Substitutions in a nanobody designed against a bacterial glutaredoxin

The target is a bacterial glutaredoxin, a small thiol-disulfide redox protein. The site spans a pair of strands, the neighbouring helices and the C-terminus, and mixes hydrophobic side chains with acidic ones and exposed backbone.

Target sequence: MSKPAVDIYTKFTCGYCHRAKQLLSSKGVEFNEFDISMGGADKAKMLERAPNARTVPQIFIGDIHVGGSDDLAALERDGKLDAMLAG

Starting nanobody (VHH) sequence: QVQLVESGGALVQPGGSLRLSCAASGFTSNFIYARWYRQAPGKEREWVAGMLIVLGRLSYEDSVKGRFTISRDDARNTVYLQMNSLKPEDTAVYYCNVFDSEHYWGQGTQVTVSS

Predicted complex (target, then binder):
Amino acid sequence: MSKPAVDIYTKFTCGYCHRAKQLLSSKGVEFNEFDISMGGADKAKMLERAPNARTVPQIFIGDIHVGGSDDLAALERDGKLDAMLAG
Amino acid sequence: QVQLVESGGALVQPGGSLRLSCAASGFTSNFIYARWYRQAPGKEREWVAGMLIVLGRLSYEDSVKGRFTISRDDARNTVYLQMNSLKPEDTAVYYCNVFDSEHYWGQGTQVTVSS
């Protein structure tokens, strides 16, 4: 199976977003970033995929909704993130 | 050895309900995530619902939101898909997918929604 796409929804000047992107980059992941600072289609898509989301970042690995920066860090701390990124 | 067995598929009338089960055996640890897929005749297999087990996070394809619920019985190592308000469009073979660093698939269970 090919590696799942990684999507991250962010806002301008977001410290948690930066932290999440740093973790993904440290794994060599080429993630897709969607800036939702001005709303629009990307914000609508984020809310479609995660209707209860109230914060950024919002991170998806394939069709699996991970959550935010702290959720991503928890997967790393539990030793699960590498496996999820590989597929 | 890891085995997944889906069950619960049946013929049901529009508006009816079914509960699919995916029983996992041969595992000694928790899964990372579980998902349901479906494949209608002549169509590609499509994702329906998913559960990121470690965080308890649920996700659904748009056409099933509010009608389908994915859940898990930790004690029995079984994943469920509760399907309510069934429509003819939901007719498909439903597959369970489980991931714990490798992907495992069941053989599928047929759901048919017809008058």
């Amino acid at each position: 199976m090919s590696k799942p796409a990684v999507d991250i929804y962010t806002k301008f000047t977001c410290g948690y977003c930066h932290r999440a992107k740093q973790l993904l980059s440290s794994k060599g992941v080429e993630f897709n970033e969607f800036d939702i600072s001005m709303g629009g289609a990307d914000k609508a898509k984020m809310l479609e995929r995660a209707p209860n989301a109230r914060t950024v970042p919002q991170i998806f690995i394939g069709d699996i909704h991970v959550g935010g920066s702290d959720d991503l860090a928890a997967l790393e701390r539990d030793g699960k993130l590498d496996a999820m990124l590989a597929g | 050895q890891v085995q997944l067995v889906e069950s619960g598929g049946a013929l049901v009338q529009p508006g009816g309900s079914l509960r699919l089960s995916c029983a996992a055996s041969g595992f000694t640890s928790n899964f990372i995530y579980a998902r349901w897929y479906r494949q209608a005749p002549g169509k590609e297999r499509e994702w329906v619902a998913g559960m990121l087990i470690v965080l308890g996070r649920l996700s659904y394809e748009d056409s099933v939101k509010g009608r389908f619920t994915i859940s898990r019985d930790d004690a029995r190592n079984t994943v469920y898909l509760q399907m309510n308000s069934l429509k003819p469009e939901d007719t498909a073979v439903y597959y369970c997918n489980v991931f714990d660093s490798e992907h495992y698939w069941g053989q599928g269970t047929q759901v048919t929604v017809s008058s």

All structures and binding effects described here are computed predictions, not experimental findings. Residues are numbered sequentially along each chain, without an antibody numbering scheme.

In the starting model, the binder's CDR1 lies against target Asp63, Ile64, Lys80 and Met84. CDR2 reaches from the strand bearing His65 and Val66 to the helix bearing Asp71 and Leu75, and CDR3 covers Ala83 and the terminal Gly87. Each mutant is made from and compared with the reference, the best design so far, which is initially the starting nanobody.

With histidine in place of Phe99 in CDR3, the modelled interface deteriorates sharply. The phenyl ring rests on target Ala83 and Gly87, whereas the mutant has no reliable placement on the target. Histidine is smaller and more polar, and probably covers this nonpolar patch less well.

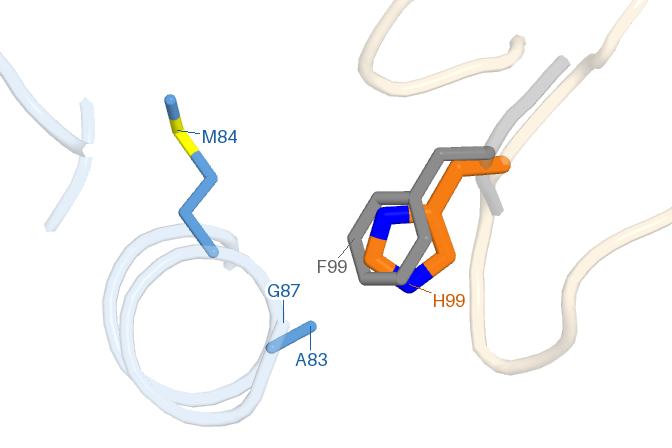
Histidine (orange) in place of binder Phe99 (gray), with target Ala83, Met84 and Gly87 in blue. These views use one predicted model apiece and draw its polar contacts as dashes; only those that persist from model to model count as bonds in the text.

Serine in place of Arg57 in CDR2 is predicted to be strongly deleterious. The arginine lies along target His65 and Val66, hydrogen-bonds to the Val66 backbone and forms a salt bridge with Asp71. The mutant's binding mode is uncertain, plausibly because serine is too short to supply these contacts and nothing else compensates.

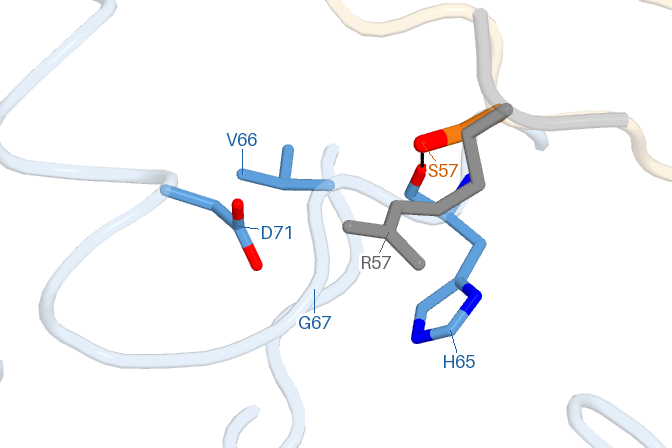
Serine in place of binder Arg57, with target His65, Val66, Gly67 and Asp71.

A mutant with alanine in place of Leu52, serine in place of Arg57 and proline in place of Ser101 is a much poorer predicted binder. Leu52 in CDR2 sits on target Ile64, Val66 and Met84, while Ser101 in CDR3 only grazes Ala83. No dependable complex emerges. Alanine would remove hydrophobic bulk, but Ser57 is damaging by itself, so the other substitutions cannot be judged.

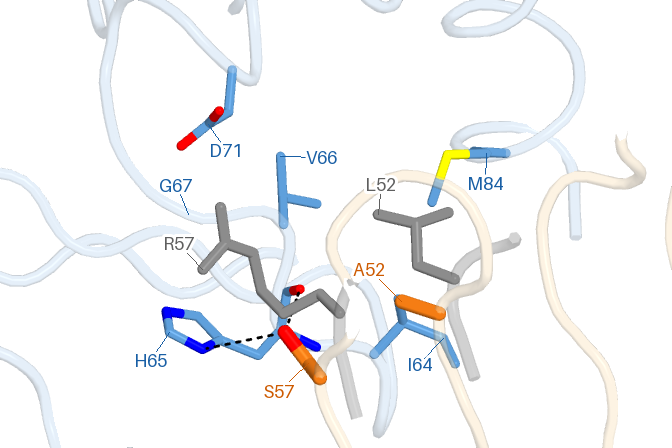
Alanine and serine in place of binder Leu52 and Arg57, with target Ile64, Val66, Asp71 and Met84.

Glutamine in place of Arg57, together with asparagine in place of Ser59, makes the modelled interface deteriorate greatly. Ser59, also in CDR2, only brushes target Asp63 and His65, and the new side chains cannot be placed with confidence. Glutamine lacks the charge that pairs Arg57 with target Asp71, although Asn59 may also contribute to the decline.

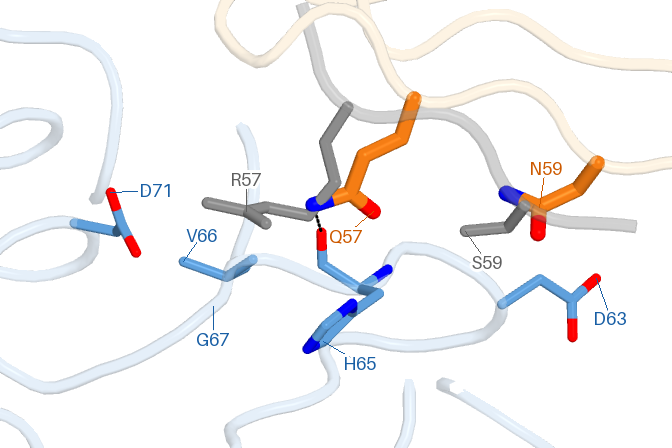
Glutamine and asparagine in place of binder Arg57 and Ser59, with target Asp63, His65, Val66 and Asp71.

The pairing of lysine in place of Leu55 with leucine in place of Ser101 is predicted to be highly deleterious. Leu55 in CDR2 leans on target Asp71 and Leu75. Lysine might seem a natural partner for the aspartate, yet the mutant finds no convincing orientation. The long charged chain may fit poorly, or Leu101 may crowd target Ala83.

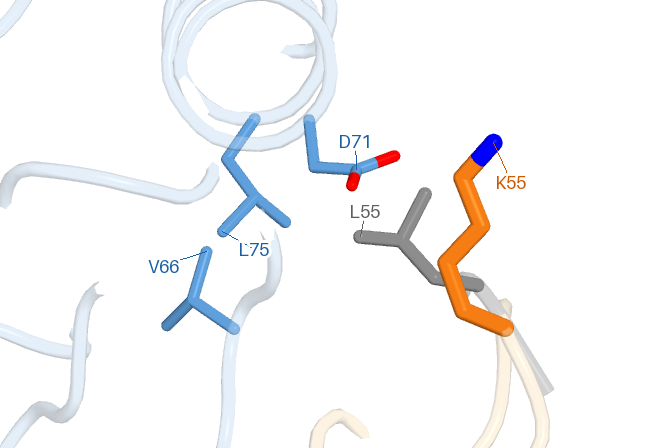
Lysine in place of binder Leu55, with target Val66, Asp71 and Leu75.

Isoleucine in place of Tyr33 and methionine in place of Leu52 give a far poorer predicted binder. Tyr33 in CDR1 and Leu52 both contact target Ile64 and Met84, and the mutant's contacts are unresolved. Both replacements are hydrophobic, which suggests that shape matters at one or both positions.

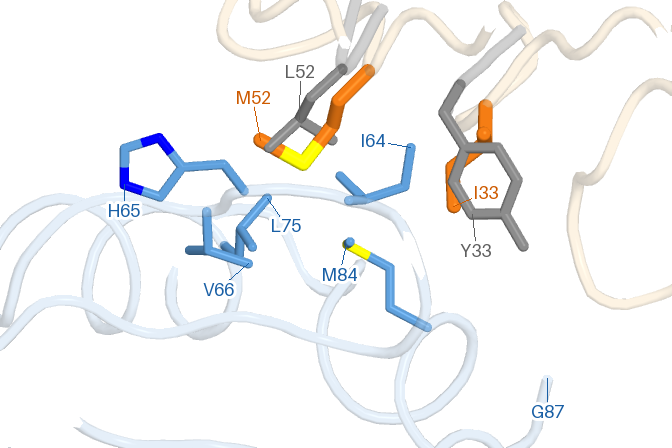
Isoleucine and methionine in place of binder Tyr33 and Leu52, with target Ile64, Val66 and Met84.

With tyrosine in place of Leu55 and threonine in place of Arg57, the modelled interface deteriorates severely. Both original residues meet target Asp71, and no trustworthy arrangement replaces theirs. Threonine cannot keep the salt bridge and tyrosine adds bulk beside the helix, so either could be responsible.

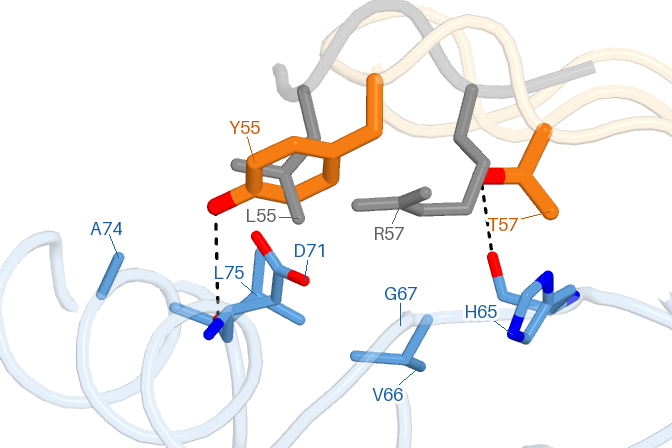
Tyrosine and threonine in place of binder Leu55 and Arg57, with target His65, Val66, Asp71 and Leu75.

Leucine in place of His103 in CDR3 is predicted to be deleterious. Histidine lies against target Gly87 and hydrogen-bonds to its backbone, whereas leucine makes no persistent contact. Binder Tyr33 also loses its packing against target Met84, as does binder Val54 against Lys80, suggesting that a nonpolar residue here lets the nanobody shift.

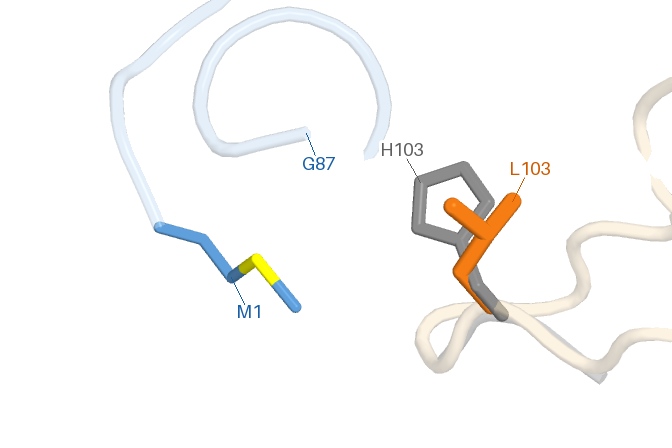
Leucine in place of binder His103, with target Met1 and Gly87.

Combining lysine in place of Leu52, phenylalanine in place of Leu55 and threonine in place of Ser59 yields a much poorer predicted binder. Its position on the target is undetermined. Lysine would bring a charge onto the hydrophobic patch of target Ile64, Val66 and Met84, a likely cost that cannot be separated from the added bulk at binder positions 55 and 59.

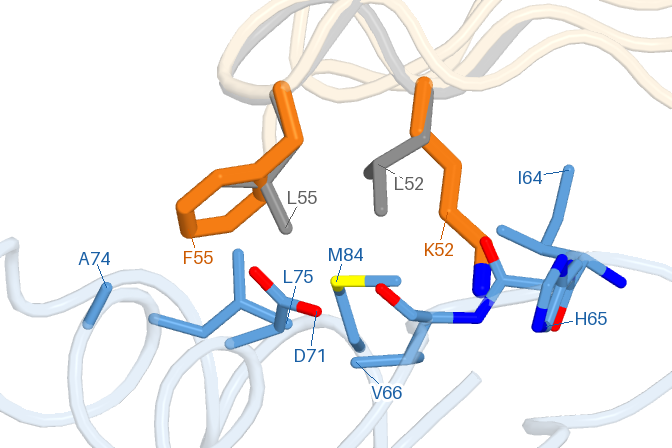
Lysine and phenylalanine in place of binder Leu52 and Leu55, overlaid on the reference pose, with target Ile64, Val66, Asp71, Leu75 and Met84.

Serine in place of Arg57, tyrosine in place of Phe99 and arginine in place of His103 are together predicted to be strongly deleterious. The original residues engage both the target strand at Val66 and the C-terminus, and the mutant yields no credible complex. Ser57 alone could account for this, so little follows about the CDR3 substitutions.

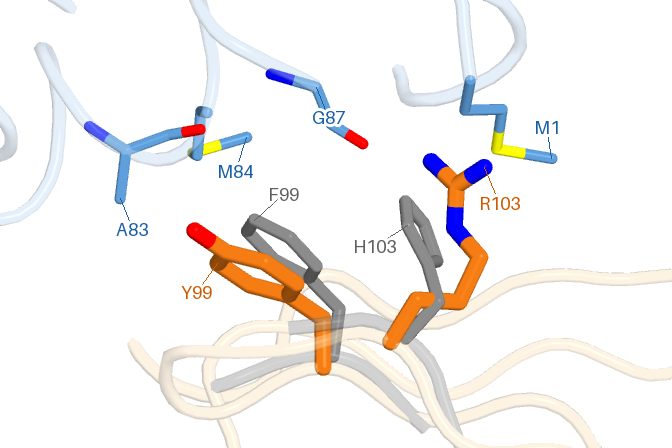
Tyrosine and arginine in place of binder Phe99 and His103, overlaid on the reference pose, with target Ala83, Met84 and Gly87.

With asparagine in place of Leu55, the modelled interface improves greatly. Where leucine simply rests against target Asp71 and Leu75, the amide hydrogen-bonds to Asp71 and to the Val66 backbone. Binder Ser59 also gains a hydrogen bond to the backbone of target Asp63, while binder Val54 loses its packing against Lys80. A short polar side chain appears to satisfy groups between strand and helix that leucine can only cover. This mutant becomes the reference.

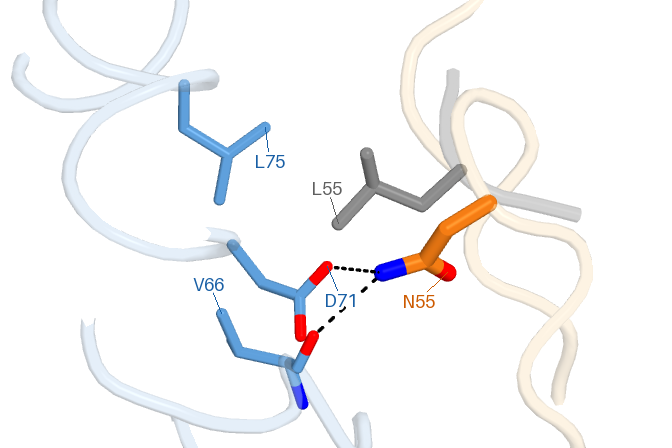
Asparagine in place of binder Leu55, with target Val66, Asp71 and Leu75.

A mutant adding tyrosine in place of Val54, isoleucine in place of Arg57 and asparagine in place of His103 is a better predicted binder. Val54 in CDR2 scarcely reaches target Leu75 and Asp78, but tyrosine lies across Asp71, Ala74 and Leu75. Ile57 stays against target His65 while giving up arginine's Gly67 contact, Val66 hydrogen bond and Asp71 salt bridge. Asn103 only skims Gly87, without histidine's hydrogen bond.

Elsewhere, binder Ser59 gains a hydrogen bond to the target His65 backbone, binder Arg35 loses its salt bridge to Asp63, and binder Leu52 comes away from Ile64 and Met84. Broader coverage of the helix may outweigh the losses, and Asn55 may make arginine dispensable by engaging the same partners. No single substitution can be credited, and all three pass into the reference.

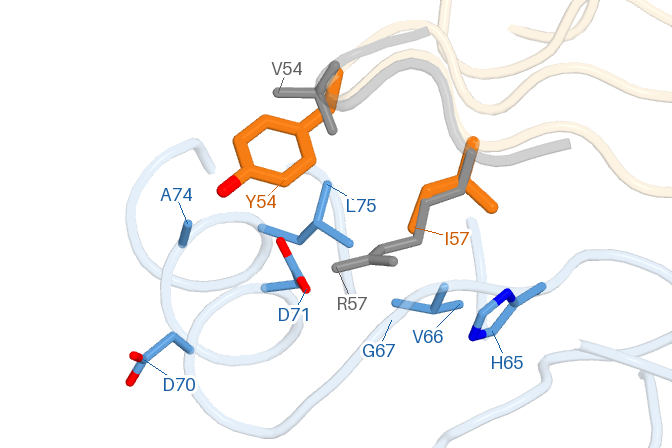
Tyrosine and isoleucine in place of binder Val54 and Arg57, with target His65, Asp71, Ala74 and Leu75.

Phenylalanine in place of Asn30 with glutamine in place of Arg35, both in CDR1, is predicted to be severely deleterious. In the reference, Asn30 lightly touches target Lys80 and Arg35 rests on Ile64. The mutant cannot be positioned reliably. Arginine's long chain may be useful even without its salt bridge, or the new ring may disturb the loop.

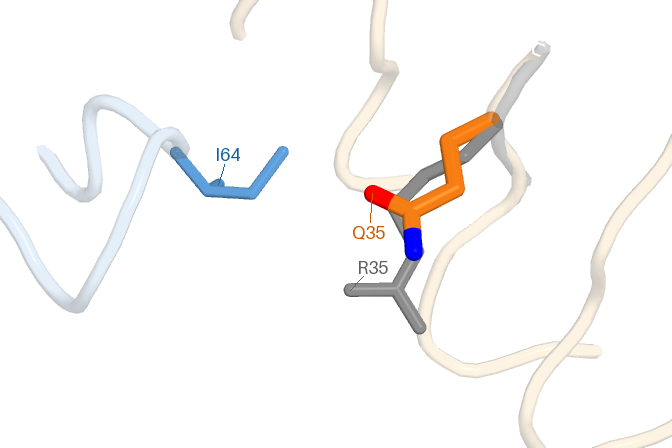
Glutamine in place of binder Arg35, overlaid on the reference pose, with target Ile64.

Given leucine in place of Gly50 and glutamate in place of Phe99, the modelled interface deteriorates drastically, leaving no well-defined complex. Gly50 in CDR2 just reaches target Ile64 and may have little room for a side chain. Glutamate would replace the ring on target Ala83 and Gly87 with a negative charge near the terminal carboxylate. Either effect could suffice.

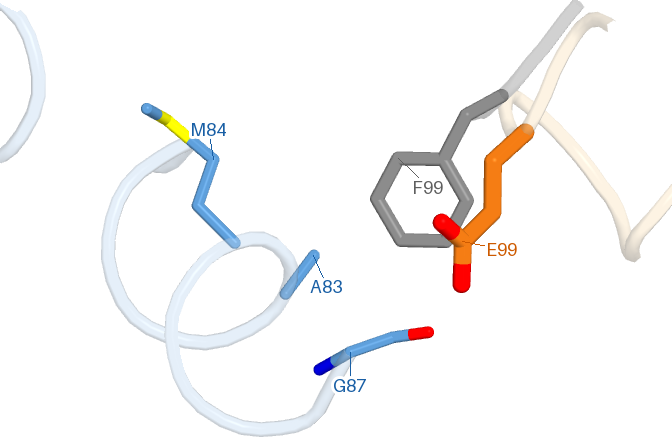
Glutamate in place of binder Phe99, overlaid on the reference pose, with target Ala83, Met84 and Gly87.

Tryptophan in place of Phe99 produces a far poorer predicted binder. Phenylalanine's fit against target Ala83 and Gly87 gives way to an uncertain binding mode. Taken with the histidine mutant, this suggests that aromatic character is not enough, and that the patch suits a nonpolar ring of phenylalanine's size.

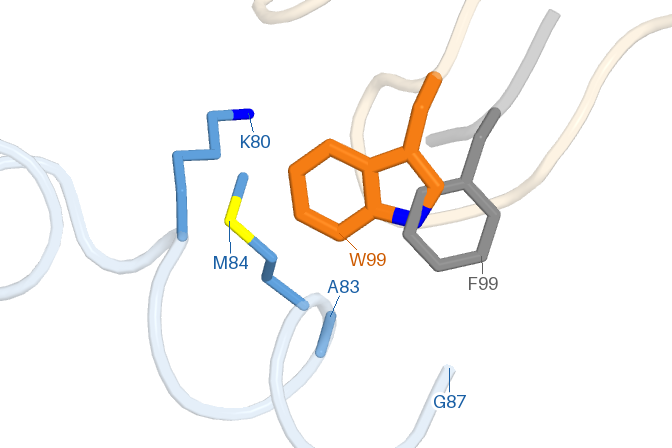
Tryptophan in place of binder Phe99, with target Lys80, Ala83, Met84 and Gly87.

Proline in place of Phe31 and methionine in place of Tyr54 are jointly predicted to be beneficial. Methionine keeps tyrosine's contacts with target Ala74 and Leu75 and exchanges Asp71 for Asp78, while binder Leu52 gains packing against Leu75. The flexible side chain may follow the helix more closely. Neither residue at CDR1 position 31 makes lasting contact, so contacts do not explain any contribution from proline. Both substitutions are carried forward.

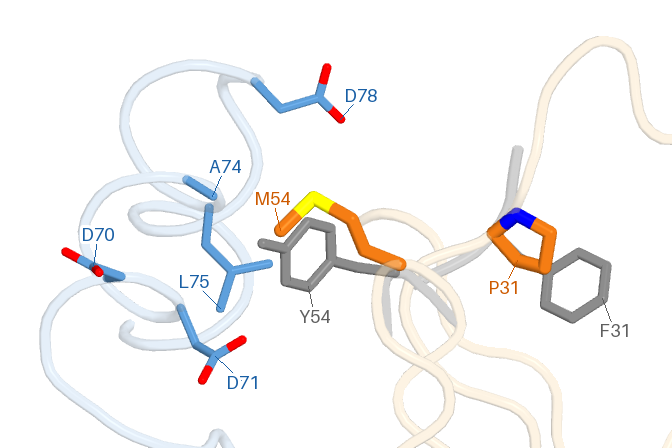
Proline and methionine in place of binder Phe31 and Tyr54, with target Asp71, Ala74, Leu75 and Asp78.

With tryptophan in place of Leu52 and isoleucine in place of Met54, the modelled interface deteriorates steeply. Leu52 fits against target Val66 and Leu75, and Met54 against Ala74, Leu75 and Asp78, but the mutant has no dependable placement. Tryptophan may be too large for the space, or the shorter, branched isoleucine may lack methionine's reach.

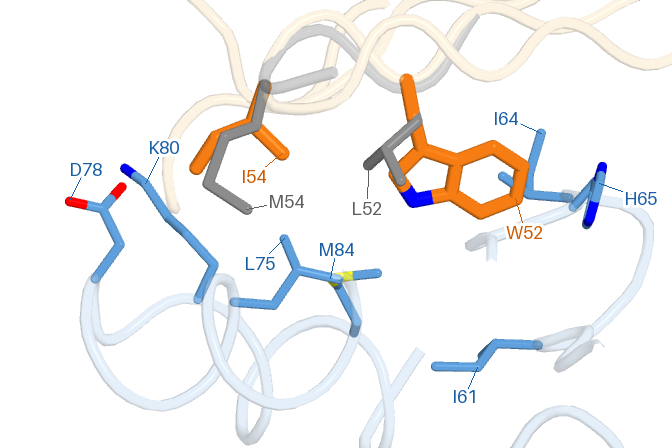
Tryptophan and isoleucine in place of binder Leu52 and Met54, overlaid on the reference pose, with target Ile64, Leu75, Asp78 and Met84.

The best design overall carries Pro31, Met54, Asn55, Ile57 and Asn103. It is a far better predicted binder than the starting nanobody, and its interface is modelled with confidence.

Final sequence: QVQLVESGGALVQPGGSLRLSCAASGFTSNPIYARWYRQAPGKEREWVAGMLIMNGILSYEDSVKGRFTISRDDARNTVYLQMNSLKPEDTAVYYCNVFDSENYWGQGTQVTVSS

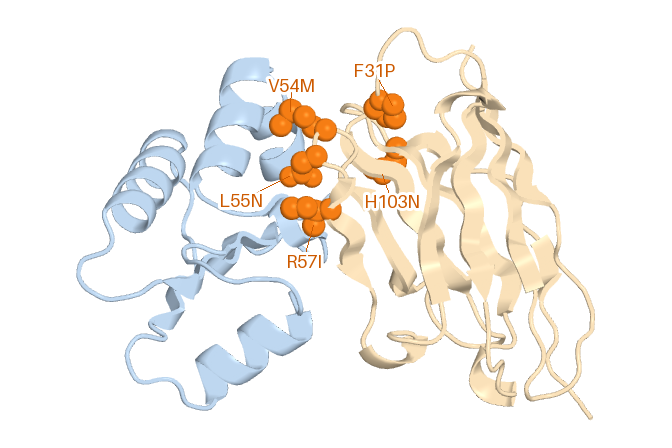
The whole final complex, with the target in pale blue, the binder in pale orange and side chains that differ from the start as orange spheres.

The predictions favor a binder whose CDR2 combines hydrogen bonds with nonpolar packing. The clearest preference is for asparagine at position 55, linking target Asp71 and the Val66 backbone. Around it, the favored design has a long hydrophobic residue at 54 along target Ala74, Leu75 and Asp78, leucine at 52 on Val66 and Leu75, and serine at 59 bonding to the strand backbone. Position 57 appears to need enough bulk to cover target His65, with isoleucine serving in designs that carry Asn55. Outside CDR2, binder Ile32, Tyr33 and Arg35 cover target Ile64, Lys80 and Met84, and Phe99 caps Ala83 and Gly87. In the framework, Trp47 rests on target Asp63 and Lys65 bonds to the Glu48 backbone.

The predictions disfavor histidine or tryptophan at binder position 99 and, in the starting background, serine at 57 or leucine at 103. Replacing Tyr33, Arg35, Gly50 or Leu52, or placing a large or charged residue at 55, also looks unfavorable, although that evidence comes only from combined substitutions.